The surface this antibody covers is mostly helix, with a short connecting loop and a mix of hydrophobic, polar and charged side chains. It belongs to an antitoxin VbhA domain-containing protein from Micrococcales.

The target sequence: MTGNSQQPAADVAARRRIVEEAVHSSELEGLAVSSETLQDAEEYINGEIDAHELVTRTRARHGLD

The starting antibody Fv: VH: QVQLVQSGAEVKKPGSSVKVSCKASGGSITSQLISWVRQAPGQGLEWMGWIILLFGKTNYAQKFQGRVIITADESSNTAYMELNSLKSEDTAVYYCAKRRNYSRSSSSDSPSDTLDIWGQGTMVTVSS VL: DIVLTQTPLSLPVSLGDQASISCRSSQSLLQSNGNTNLHWYLQKPGQSPKLLIYKVSNRFSGVPDRFSGSGSGTDFTLKISRVEAEDLGVYFCSQSDSSVIYTFGAGTKLELK

Modelled complex:
């Protein structure tokens, strides 16, 4: 566990809510969220990567750079 | 609630590009679906596209495919709409807009799928 | 592609009149989950659109009860029972599909005679 391994529980809960809102928005719009994207989102939730890195990975996965 | 504040008016020549910004306050843009809608003078509303920043997903109206680029920057909490190869018919007010935030406890009769939060609009004038 | 057709495009009224605005869709807007995502907005000059009615008939918060929406499938109506000065402006119907492609009608201008 490097970098953000000691994230407070409140920060993890806040990031999980952010991910859940984004997943719900995608599903309401008829967009499937891939298992690979959900794995990256879990790293974000746990503080292993920040939101910028999550976005960078998902944009690269979908060719949106 | 989230508020959306847009960049100021622009005057552009045909063939150039414009990039309009839409800064969110009162909440993170990261989880938001941000739509862009334009309105030519005296005309109706025209949806251009949207972005879901957290998942890096965009969708563009077919009319603008290849000319519009919608981006967002988490660190500045700002979404952007860039329109290339401008023509006089691109003269319009450009809006960013979003739906109300999702809540798992919300009933199915909530306005969750509406555009009920709008930026103030950015006038872009394209003239030779 | 879904097309929304509003009639009339201009509706001159006197204050206190009833007003009725039609919106017709090229395809049924009834979704498999039972929702019909047909909404109405009012835009006053120099302002952003404001939500009035969502999902056919639900008044948004703060919208007076003189506004009512009705319809199903492809045919929808917005009614104003007694027009007031603050009701003047352009009314748009709107829909969103399962891919969040928003469609707007061309608008109906409610204006004084």

H: marks the heavy chain, L: the light chain, and residues without a prefix are the target's. Numbering runs sequentially along each chain. Every structure and every change in binding here is computed, not measured.

Each step is compared with the working design, the best so far. At first that is the starting Fv, which has no reliable predicted placement on the target.

The first step, H:L54D + H:K57H, gives a predicted loss. In CDR-H2, a hydrophobic leucine becomes an acid and a lysine becomes a shorter, mostly neutral histidine. The antibody's position is uncertain before and after, so contacts cannot explain the result.

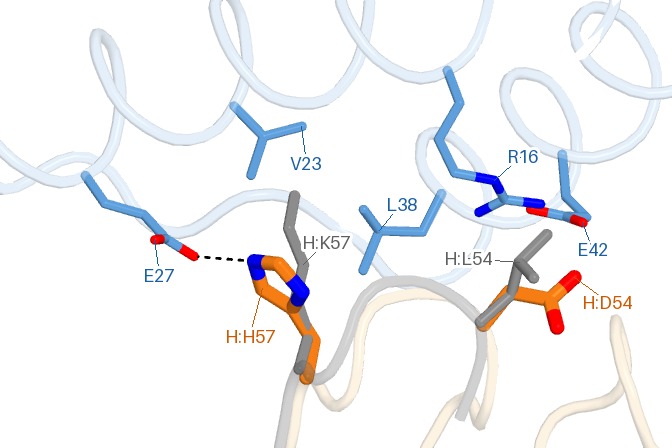
H:L54D + H:K57H near Val23, Glu27 and Leu38, with the old binder laid onto the new pose; in the close-ups, old side chains are gray, new ones orange and target residues blue. Here and below, any dashes link polar atoms that lie close in one sampled model; the text goes by what most predictions agree on, which may be fewer bonds.

With H:S31M + L:V100Y, the antibody is expected to be a weaker binder. Both substitutions add bulk, in CDR-H1 and CDR-L3 respectively, and no dependable pose emerges to show whether either is at fault.

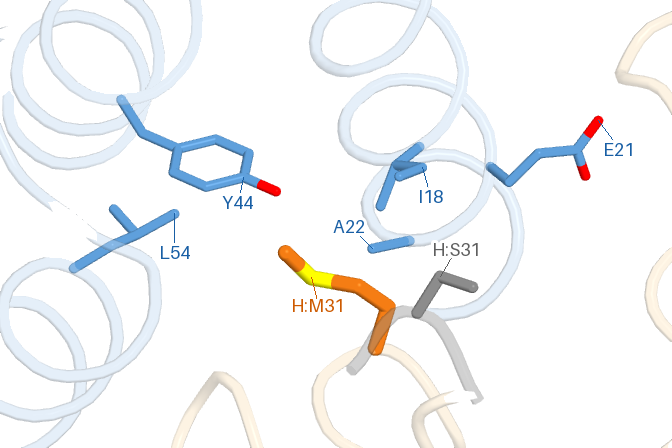
H:S31M near Ile18, Glu21 and Ala22.

H:S31Y + H:Y102I produces a predicted loss too. CDR-H1 acquires an aromatic ring while CDR-H3 gives one up, and the complex stays too uncertain to interpret.

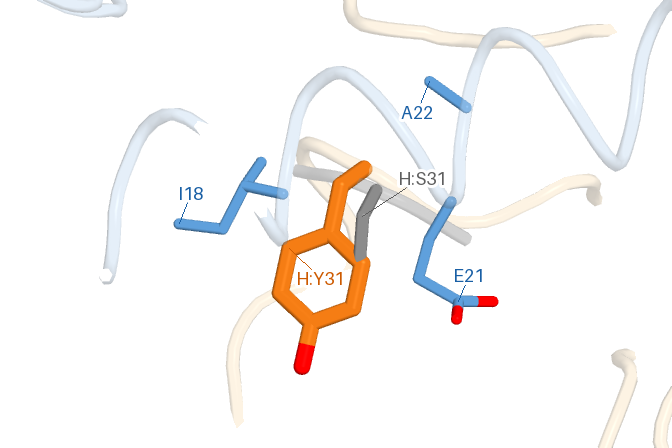
H:S31Y with Ile18, Glu21 and Ala22.

For H:L54Y + H:Y102L, the prediction is weaker binding. The pair trades leucine for tyrosine in CDR-H2 and does the reverse in CDR-H3, without settling the antibody on the target.

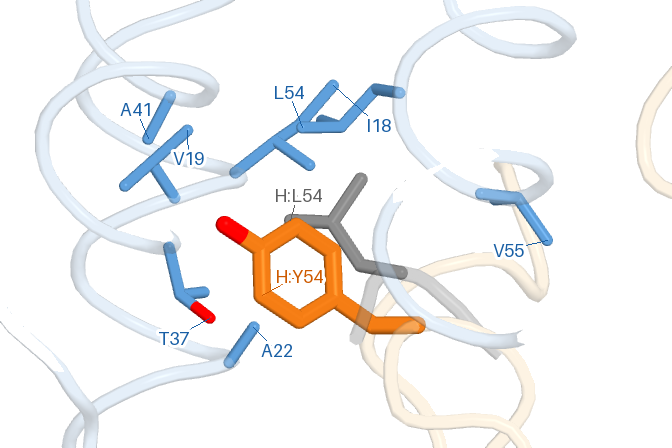
H:L54Y among target residues including Val19, Ala22 and Leu54.

Next comes H:F55V + H:R99S, a predicted loss. Both side chains shrink, costing CDR-H2 a ring and CDR-H3 a positive charge. There are no trustworthy contacts to say which matters more.

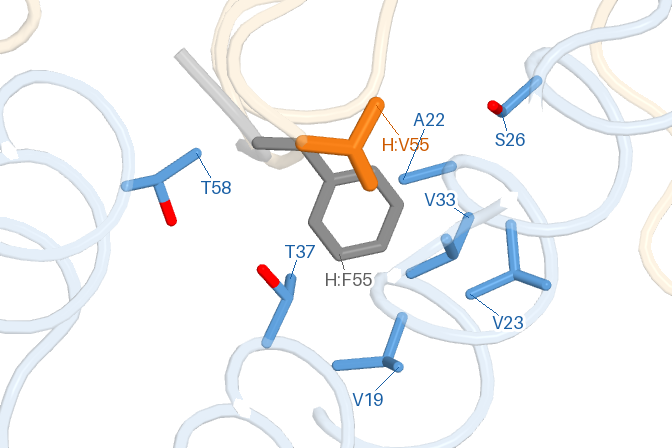
H:F55V near Ala22, Val23, Thr37 and Thr58.

H:L33F + H:F55R is expected to make a weaker binder. A CDR-H1 leucine grows into phenylalanine and the CDR-H2 phenylalanine gives way to a charged side chain. The placement remains unresolved.

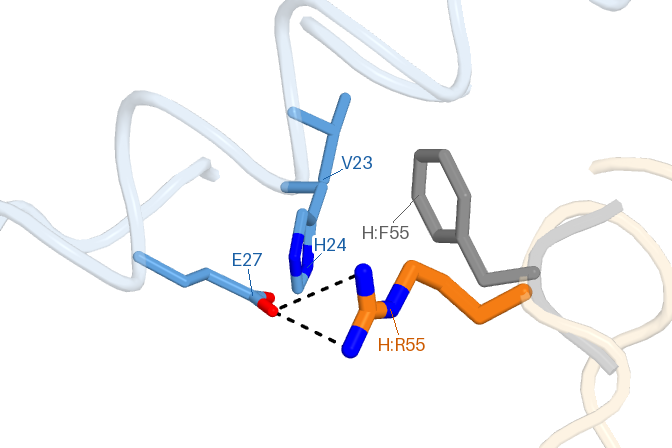
H:F55R near Val23, His24 and Glu27, with the old binder laid onto the new pose.

The single substitution L:S99D brings a predicted loss. Adding an acid to CDR-L3 might be unfavorable against a target rich in glutamate, but without a firm pose that is only a guess.

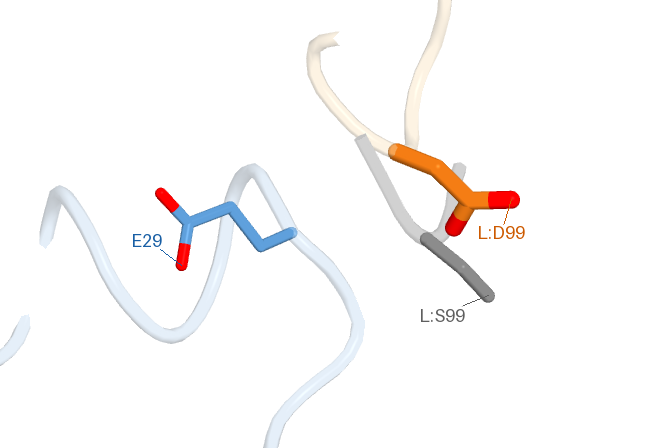
L:S99D and Glu29.

Combining H:L33R + H:R104V weakens predicted binding. CDR-H1 gains an arginine and CDR-H3 loses one, leaving the net charge unchanged and the pose still doubtful.

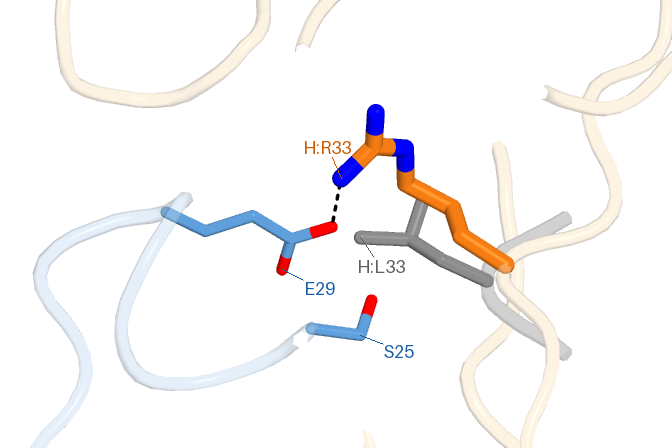
H:L33R with Ser25 and Glu29.

H:I52V comes out as a predicted loss. It removes just one carbon from a CDR-H2 side chain, and no reliable contacts reveal why that matters.

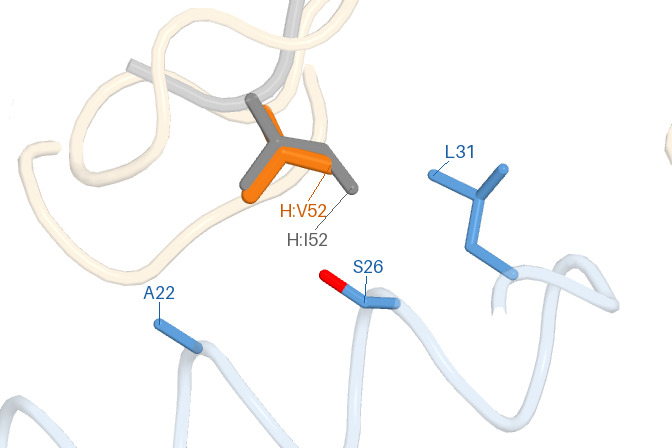
H:I52V near Ala22, Ser26 and Leu31.

After L:S98Y, the antibody is expected to be a weaker binder. A large aromatic replaces a small polar residue in CDR-L3, with no clear interface to account for the effect. The starting Fv remains the working design.

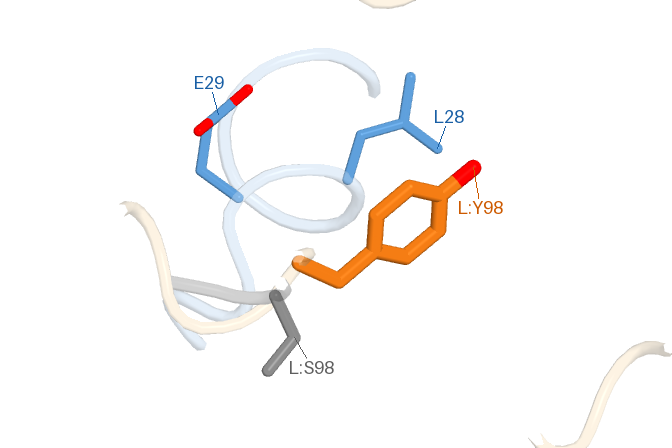
L:S98Y near Leu28 and Glu29.

L:Y102K yields a predicted gain. With tyrosine at this CDR-L3 position the antibody had no credible pose. Now it has one, in which L:Lys102 forms a salt bridge with Glu29. A long, flexible side chain with a positive tip suits a glutamate, and the pairing plausibly helps fix the antibody's orientation. This variant becomes the working design.

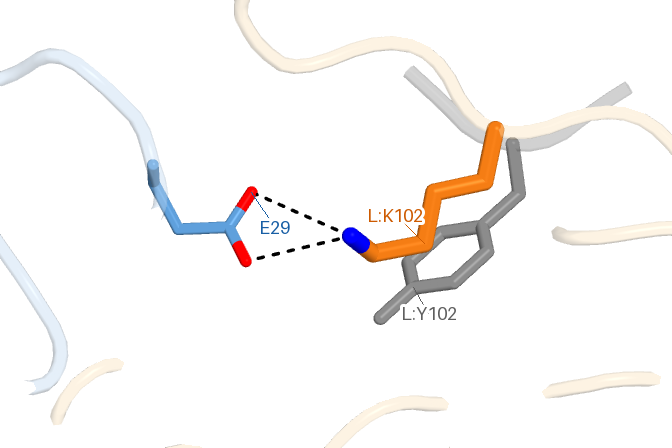
L:Y102K and Glu29.

Adding H:S31K causes a large predicted loss. H:Ser31 in CDR-H1 rests against Ile18, and with lysine in its place the model can no longer position the antibody convincingly. There may be little room for a long side chain against this helix. That would fit the earlier methionine and tyrosine variants, although both carried other substitutions. The serine stays.

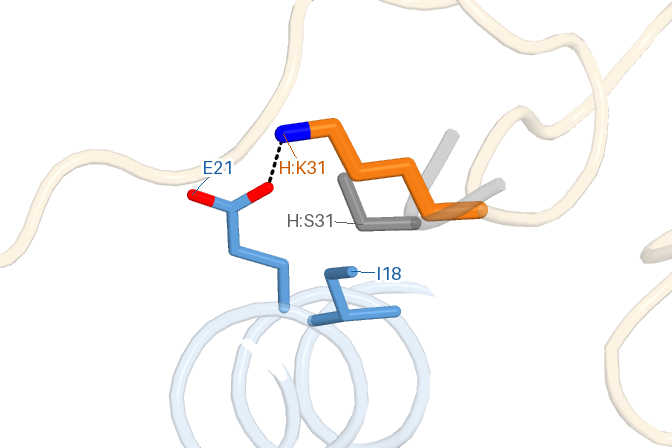
H:S31K beside Ile18 and Glu21.

With H:K57R + L:V100A, the antibody is expected to be a much stronger binder. In CDR-H2, H:Lys57 lay against Leu31, whereas H:Arg57 hydrogen-bonds to the Ala32 backbone and leans on His62. Arginine's flat tip offers several hydrogen-bond donors, which suits an exposed loop backbone. In CDR-L3, L:Val100 only grazed Glu29 and Leu31, while the smaller L:Ala100 sits against Leu31, perhaps because the loops can approach more closely.

The surrounding interface shifts as well. H:Ser31 gains contact with Ala22 and a backbone hydrogen bond to Ser25. H:Phe55 leaves Val23 and Val33 and meets Thr58, and H:Trp50 loses contact with Glu29. Neither substitution is tested alone, so the credit belongs to the pair, and both enter the working design.

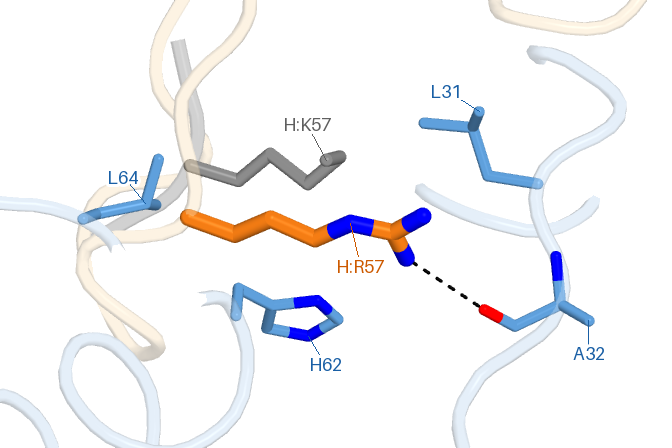
H:K57R with Leu31, Ala32, His62 and Leu64.

L:S98D registers a predicted gain. Serine and aspartate alike only brush Gly30 and Leu31 from CDR-L3, so the contacts do not explain it. An effect on the shape of the antibody's own loop is one possibility. The aspartate is carried forward.

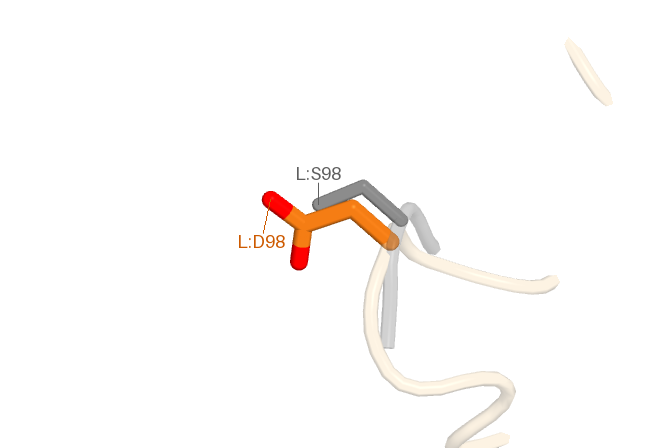
L:S98D, with no target residue close enough to be drawn.

H:I52V + H:R99K leaves predicted binding essentially unchanged. H:Ile52 skims Ser26 and Leu31, and valine keeps only the light touch on Ser26. In CDR-H3, H:Arg99 hydrogen-bonds to Ser25 and lies against Leu28. Lysine keeps both interactions, adds a hydrogen bond to the Ser25 backbone, nestles against Ser25 and Glu29, and forms a salt bridge with that glutamate.

Elsewhere, H:Tyr102 gains a backbone hydrogen bond to His24, while H:Ser31 loses its bond to Ser25. Since H:I52V alone was a predicted loss in the starting Fv, the two substitutions may offset each other, though that background was different. A richer set of contacts need not mean a better design, and neither substitution is kept.

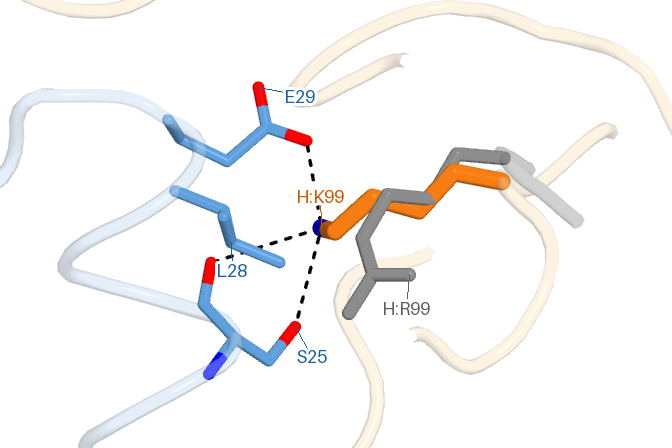
H:R99K with Ser25, Leu28 and Glu29.

The best design overall therefore carries H:K57R + L:S98D + L:V100A + L:Y102K. It has a well-defined modelled interface and is expected to be a much stronger binder than the starting Fv.

Its sequence: VH: QVQLVQSGAEVKKPGSSVKVSCKASGGSITSQLISWVRQAPGQGLEWMGWIILLFGRTNYAQKFQGRVIITADESSNTAYMELNSLKSEDTAVYYCAKRRNYSRSSSSDSPSDTLDIWGQGTMVTVSS VL: DIVLTQTPLSLPVSLGDQASISCRSSQSLLQSNGNTNLHWYLQKPGQSPKLLIYKVSNRFSGVPDRFSGSGSGTDFTLKISRVEAEDLGVYFCSQSDDSAIKTFGAGTKLELK

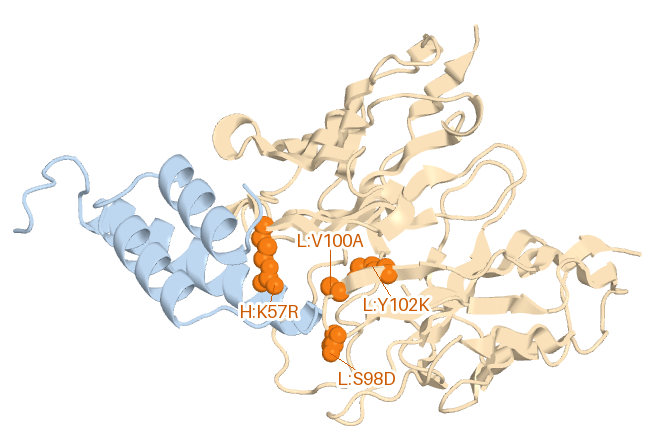
The final complex, with the target in pale blue, the binder in pale orange and the side chains that differ from the start as orange spheres.

Against this target, the predictions favor a positive side chain that reaches Glu29, supplied by L:Lys102 with H:Leu33 alongside the same glutamate. Around Leu31 they favor the combination of a small L:Ala100 and a long hydrogen-bond donor, H:Arg57, with H:Trp50 also covering the leucine. In the final model, that arginine bonds to both the Ala32 backbone and His62. Aspartate is preferred at L:98, for reasons the interface does not reveal.

The helices appear to want hydrophobic bulk from CDR-H2. H:Leu54 fits against Ile18, Val19, Ala22, Tyr44 and the target's own Leu54, while H:Phe55 covers Ala22, Thr37, Leu54 and Thr58. Polar groups complete the site: H:Thr58 and the H:Gly56 backbone bond to Arg59, H:Arg99 and the H:Ser31 backbone to Ser25, and H:Ser112 to the Leu28 backbone.

The clearest thing to avoid is lysine at H:31, where a small residue seems to fit best against Glu21 and Ala22. Replacing H:Leu33, H:Leu54 or H:Phe55 also goes with predicted losses, as do L:S98Y, L:S99D and H:I52V alone. Those warnings are softer, because all come from designs with uncertain poses and the first three positions were changed only in pairs of substitutions.